Interviewer: The target is a tetratricopeptide repeat-containing protein from Flavobacterium caeni: MAGDLQNFPVLLAKIHLATAAIQTTQARYTDADKNYDAAWTILQRNQLEQSTIAAEALHGKGMVALQQRKYGLAETMFNQVLSFPLVDRYTKAST

The starting nanobody, numbered sequentially along its chain, is: EVQLVESGGGLVQAGGSLRLSCVASGIEIGDDSVAWYRQPPGNERDWVATIDGEFKLYADSVKGRFTVSRDNAKNTLYLQMNSLEPEDTATYYCWDDDDGIWGQGTLVTVSS

Folding the sequences together gives this model.
Amino acid sequence: MAGDLQNFPVLLAKIHLATAAIQTTQARYTDADKNYDAAWTILQRNQLEQSTIAAEALHGKGMVALQQRKYGLAETMFNQVLSFPLVDRYTKAST
Amino acid sequence: EVQLVESGGGLVQAGGSLRLSCVASGIEIGDDSVAWYRQPPGNERDWVATIDGEFKLYADSVKGRFTVSRDNAKNTLYLQMNSLEPEDTATYYCWDDDDGIWGQGTLVTVSS
Repeated sequence: MAGDLQNFPVLLAKIHLATAAIQTTQARYTDADKNYDAAWTILQRNQLEQSTIAAEALHGKGMVALQQRKYGLAETMFNQVLSFPLVDRYTKAST
Repeated sequence: EVQLVESGGGLVQAGGSLRLSCVASGIEIGDDSVAWYRQPPGNERDWVATIDGEFKLYADSVKGRFTVSRDNAKNTLYLQMNSLEPEDTATYYCWDDDDGIWGQGTLVTVSS
């Protein structure tokens, strides 16, 4: 497999997603949004927009939108998650 | 008065391009979740594209051809439409999800 450098962006994105998820449960929606944006930027730079991590980012963003009563955005985000093909590679090591 | 006003629609031949604008007044859209929808003749309104923060999302039917963007200084949302096809014919609406408001729409007709 590729070396440790390929794992650092994935790990960093996962940390942002975990932080955003915690902030969402704390009703810190603006802070959660910033962390979802940071994760998304990392994924875009590394061509991972179709990854399992990207689906997680979209789902989390949808949950924040739902909590903020942004129902159009929430629906859009959830529909994007549903449009992902099953990623057979989420059972393989990526971190 | 709070409103969204779309413009830039018109008649274009297949393969052509158009750029739609949605100018907001009475509200600031710079940090809002804003989107483009379209209603083809005789059909329901379909989602086209959304911009929210770093997220730019597109319906499968327009990916690679359409680009959503915004200019906060002009309080304006854009949709760049390239490689237009007859099935892109619709009235295009902008939507601000934060304030729950629609524009009045701009008609795009793509002829073969």

Designer: All structures and effects on binding here are computed, with nothing measured experimentally.

Interviewer: The first trial gives the binder arginine in place of Gly53, lysine in place of Phe55 and serine in place of Asp98. What happens?

Designer: Together they are expected to reduce affinity greatly. In CDR2, Arg53 gains salt bridges to the target's Asp33 and Asp37, but Lys55 loses the ring's contacts with target Tyr36, Leu58 and Met77. In CDR3, Ser98 gives up a salt bridge to target Lys70. Either loss could matter. The starting design remains the reference.

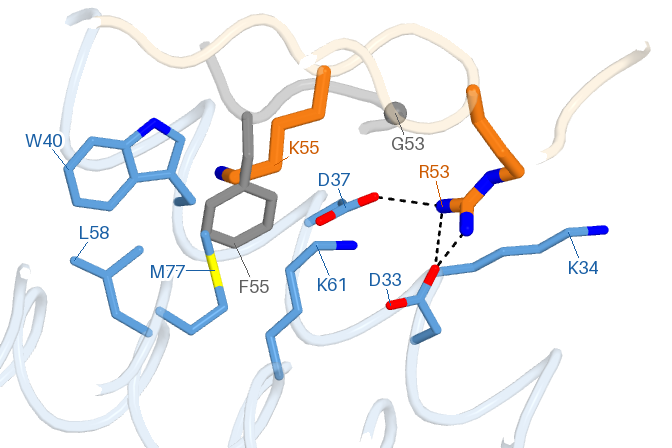
Lys55 and Arg53 near target Asp33, Asp37, Trp40 and Lys61, with old side chains gray, new ones orange and target residues blue. Here and below, any dashes link polar atoms that lie close in one sampled model; a bond that most other predictions lack is treated as absent in the text.

Interviewer: What about aspartate in place of both Ser33 and Leu57, with glutamate in place of Asp97?

Designer: A large reduction in affinity is expected, and no reliable binding pose emerges. In the reference, Ser33 and Leu57 touch hydrophobic target residues, where charge may be unwelcome, while Asp97 hydrogen-bonds to the target backbone at Gly72 and Leu73.

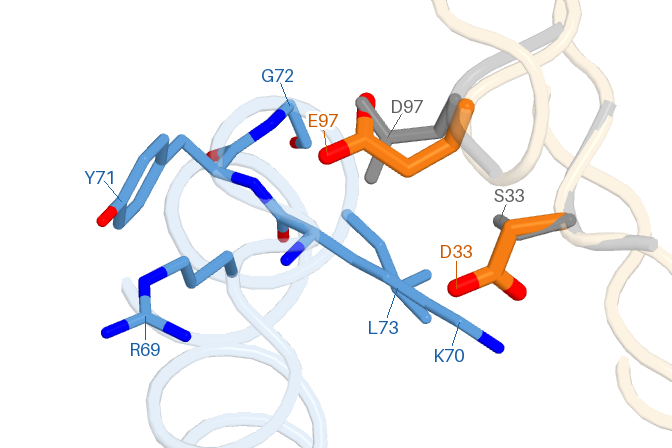
Glu97 and Asp33 of the binder, overlaid on the earlier pose near target Lys70, Gly72 and Leu73.

Interviewer: And lysine in place of Gly100, in CDR3?

Designer: This is expected to enhance affinity. Glycine makes no lasting contact, whereas lysine hydrogen-bonds to the backbone of target Arg69, probably adding an anchor on that loop. The Lys100 design becomes the reference.

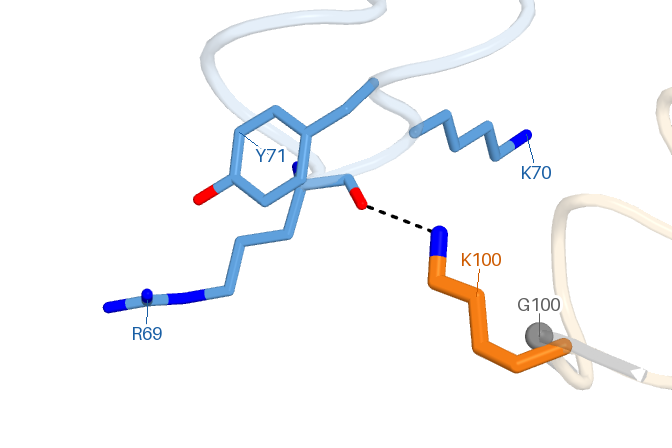
Lysine in place of Gly100, beside target Arg69, Lys70 and Tyr71.

Interviewer: How does phenylalanine in place of Ser33 fare?

Designer: It is expected to reduce affinity sharply. The small CDR1 serine rests against target Leu73, and with phenylalanine the binder cannot be placed confidently. The ring may crowd this spot.

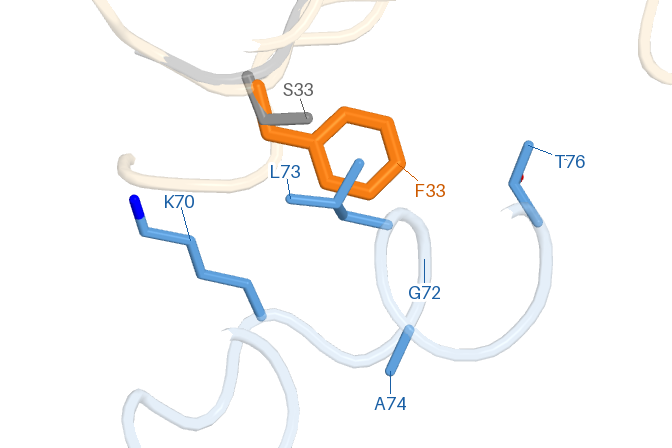
Phenylalanine in place of Ser33, overlaid on the earlier pose near target Leu73 and Thr76.

Interviewer: Suppose CDR2 takes asparagine in place of Phe55, phenylalanine in place of Leu57 and histidine in place of Tyr58?

Designer: Reduced affinity is expected. Phe57 extends its contacts to the target's Trp40, Thr76 and Gln80, and His58 stays peripheral. Asn55, however, only grazes the target, so the gains at 57 may fall short of replacing the ring at 55.

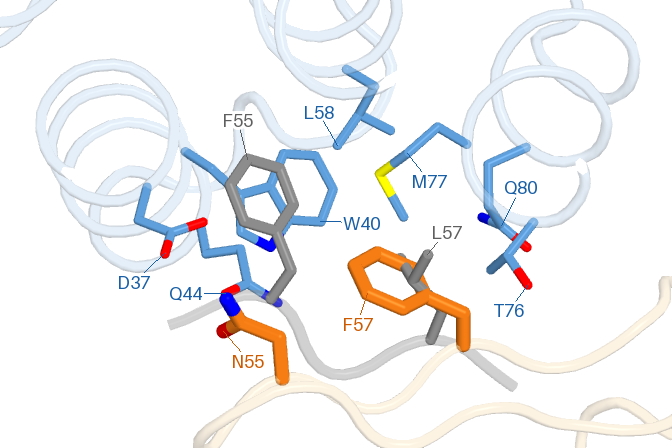
Phe57 and Asn55 with target Trp40, Leu58, Met77 and Gln80.

Interviewer: What does histidine in place of Asp52 do?

Designer: Alone, this CDR2 change is expected to reduce affinity greatly. Histidine still lies against the target's Lys61 and Leu73, but the salt bridge to Lys61 becomes a hydrogen bond. With these neighbors, that appears a poor exchange.

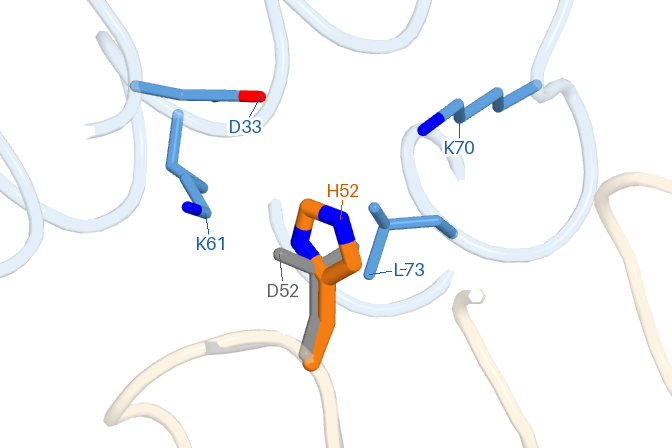
Histidine in place of Asp52, near target Lys61, Lys70 and Leu73.

Interviewer: And methionine in place of Val34, in CDR1?

Designer: Expected affinity is essentially unchanged. Neither side chain makes steady contact with the target, and the reference keeps valine.

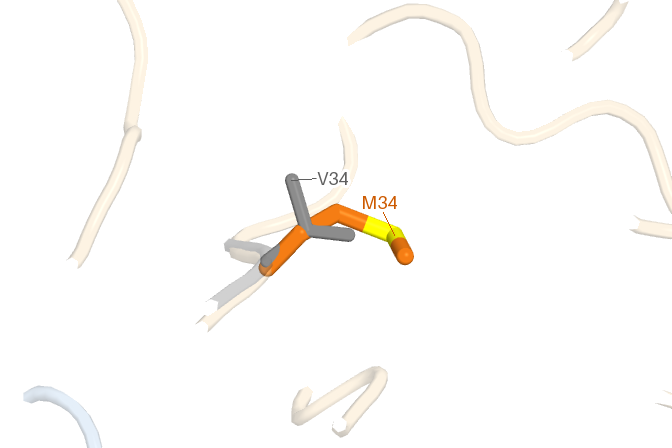
Methionine in place of Val34, with no target residue near enough to draw.

Interviewer: What comes of aspartate in place of Glu54?

Designer: Shortening this CDR2 side chain is expected to reduce affinity. A hydrogen bond to target Thr41 appears, but a backbone hydrogen bond to target Asp37 disappears. The binder's Asp52 also comes near target Asp33, which may add repulsion.

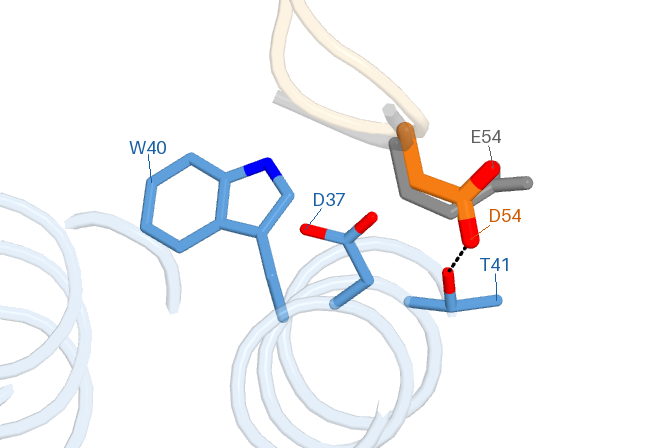
Aspartate in place of Glu54, beside target Asp37, Trp40 and Thr41.

Interviewer: How about leucine in place of Phe55?

Designer: That is expected to reduce affinity steeply. Leucine still touches the target's Trp40, Leu58, Lys61 and Met77, but misses Tyr36, and the binder's Glu54 no longer rests against target Asp37. Hydrophobicity alone seems insufficient, and the broad ring probably fills the site better.

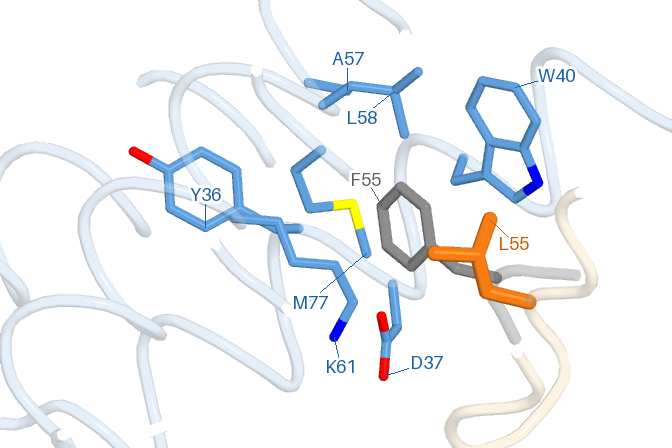
Leucine in place of Phe55, among target Tyr36, Trp40, Leu58 and Met77.

Interviewer: And asparagine in place of Tyr58?

Designer: No appreciable change in affinity is expected. Either residue merely brushes target Gln80, so this CDR2 position seems to contribute little. Tyrosine stays.

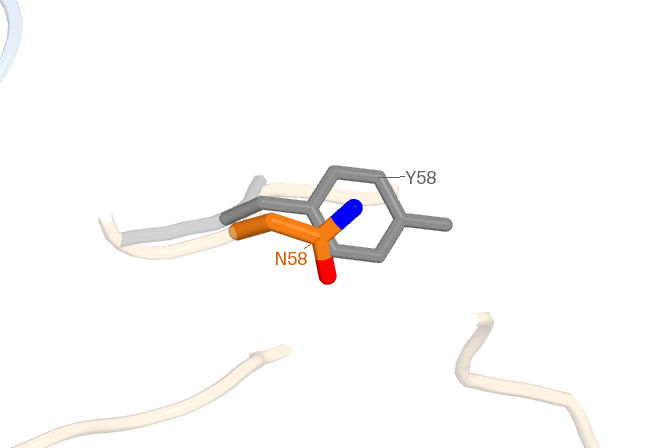
Asparagine in place of Tyr58, with no target residue in drawing range.

Interviewer: The next trial combines alanine in place of Ser33, histidine in place of Asp52 and threonine in place of Lys56. What is predicted?

Designer: The combination is expected to enhance affinity. Ala33 keeps serine's contact with target Leu73. His52 trades the salt bridge for hydrogen bonds to the target's Lys61 and Lys70, and removes a negative charge near target Asp37. Thr56 skims target Trp40, which the binder's Leu57 now touches too. Since histidine alone fares badly, its effect apparently depends on one or both accompanying changes. All three join Lys100 in the reference.

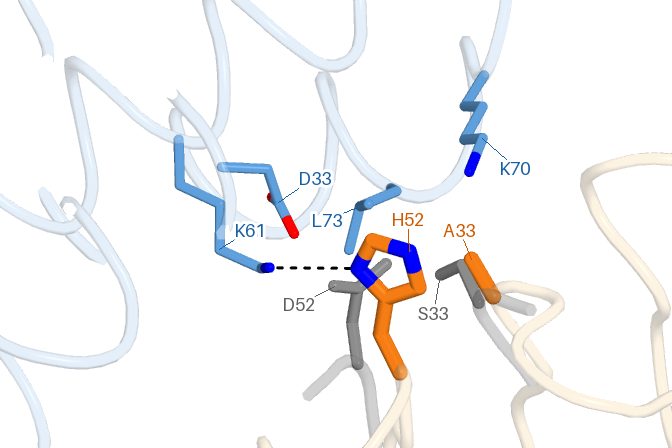
His52 and Ala33 with target Asp33, Lys61, Lys70 and Leu73.

Interviewer: What about lysine in place of His52, leucine in place of Asp97 and histidine in place of Asp98?

Designer: These are expected to reduce affinity severely, and the pose becomes uncertain. Leucine's side chain cannot reproduce Asp97's hydrogen bonds to the target backbone, the acid paired with target Lys70 is gone, and Lys52 would face two target lysines. Any of these could contribute.

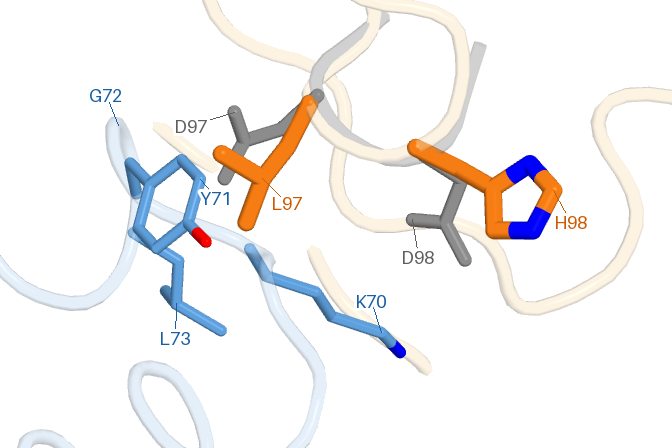
Leu97 and His98, overlaid on the earlier pose beside target Lys70 through Leu73.

Interviewer: And tyrosine in place of Ala33?

Designer: The expectation is reduced affinity. Tyrosine keeps the contact with target Leu73 and adds hydrogen bonds to target Asp33 and Lys61. But His52 loses its contacts with the target's Lys61, Lys70 and Leu73, bonding to Asp37 instead. The ring seems to displace a useful neighbor.

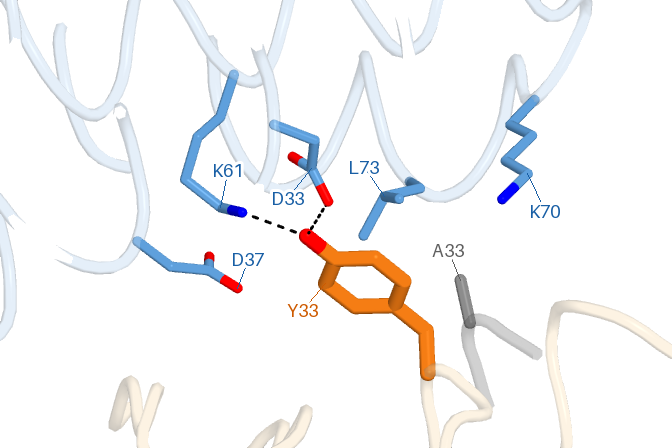
Tyrosine in place of Ala33, near target Asp33, Lys61 and Leu73.

Interviewer: How does leucine in place of Phe55 behave in this reference?

Designer: Again it is expected to reduce affinity greatly. Position 55 loses contact only with target Asp37, which the binder's Glu54 picks up. The contacts hardly explain so large an effect, though poorer filling of the site would fit both leucine trials.

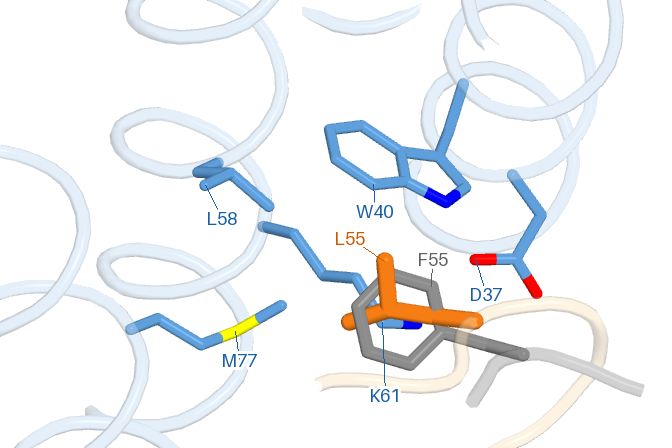
Leucine in place of Phe55, among target Asp37, Trp40, Leu58 and Met77.

Interviewer: What follows from asparagine in place of Asp98?

Designer: A marked reduction in affinity is expected. Asparagine still touches target Lys70 but loses the salt bridge, and the binder's Trp47 and Leu57 lose contact with target Gln80 and Trp40, respectively. Aspartate and asparagine are similar in size, which points to the charge.

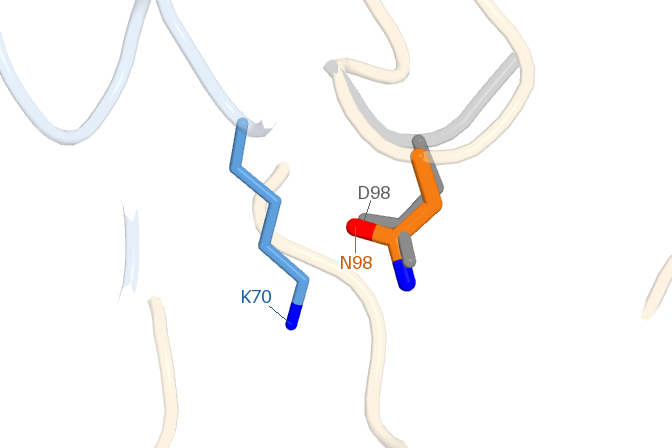
Asparagine in place of Asp98, beside target Lys70.

Interviewer: And asparagine in place of Phe55, valine in place of Leu57 and glutamate in place of Asp97?

Designer: This set is expected to reduce affinity greatly, leaving no dependable pose. The smaller CDR2 residues may loosen packing around target Trp40, while the longer glutamate may misalign the hydrogen bonds to the target backbone from Tyr71 to Leu73. Their effects cannot be separated here.

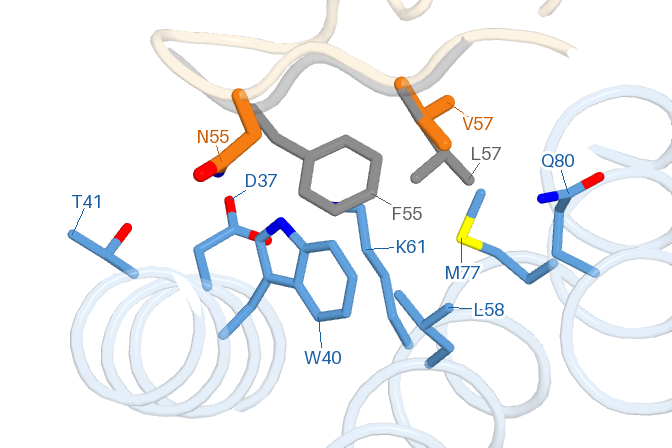
Asn55 and Val57, overlaid on the earlier pose near target Trp40, Leu58, Met77 and Gln80.

Interviewer: Which design is best overall?

Designer: The one carrying Ala33, His52, Thr56 and Lys100. Its interface is predicted with confidence, and together these changes are expected to enhance affinity greatly over the start: EVQLVESGGGLVQAGGSLRLSCVASGIEIGDDAVAWYRQPPGNERDWVATIHGEFTLYADSVKGRFTVSRDNAKNTLYLQMNSLEPEDTATYYCWDDDDKIWGQGTLVTVSS

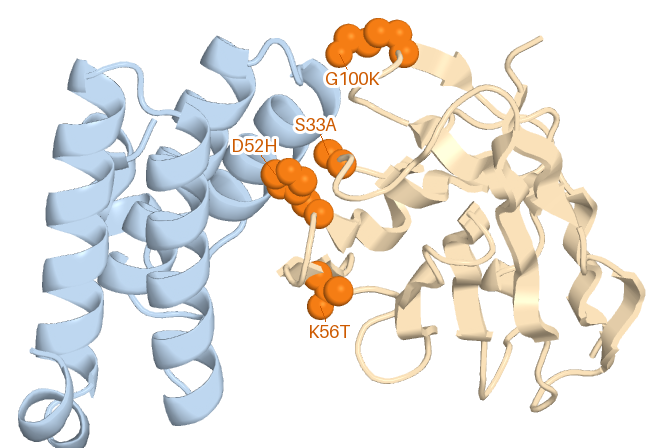
The final complex, with the target pale blue, the binder pale orange and the changed side chains as orange spheres.

Interviewer: What does this target want from a binder?

Designer: The predictions favor hydrophobic packing on its helices and polar anchors around Lys70. Binder position 55 prefers phenylalanine, set against the target's Trp40, Leu58, Lys61 and Met77. The binder's Leu57 and framework Trp47 extend that patch, though Leu57 is never changed alone and Trp47 never at all.

In CDR3, they favor a negative charge at 98 for target Lys70 and lysine at 100 for the backbone of target Arg69. Aspartate at 97 looks worth keeping for its hydrogen bonds, although it is only replaced alongside other changes. Position 33 does best small, and histidine at 52 is favored in the company of Ala33 and Thr56.

They argue against bulky rings at 33, shortening Glu54, removing the ring at 55 and neutralizing Asp98.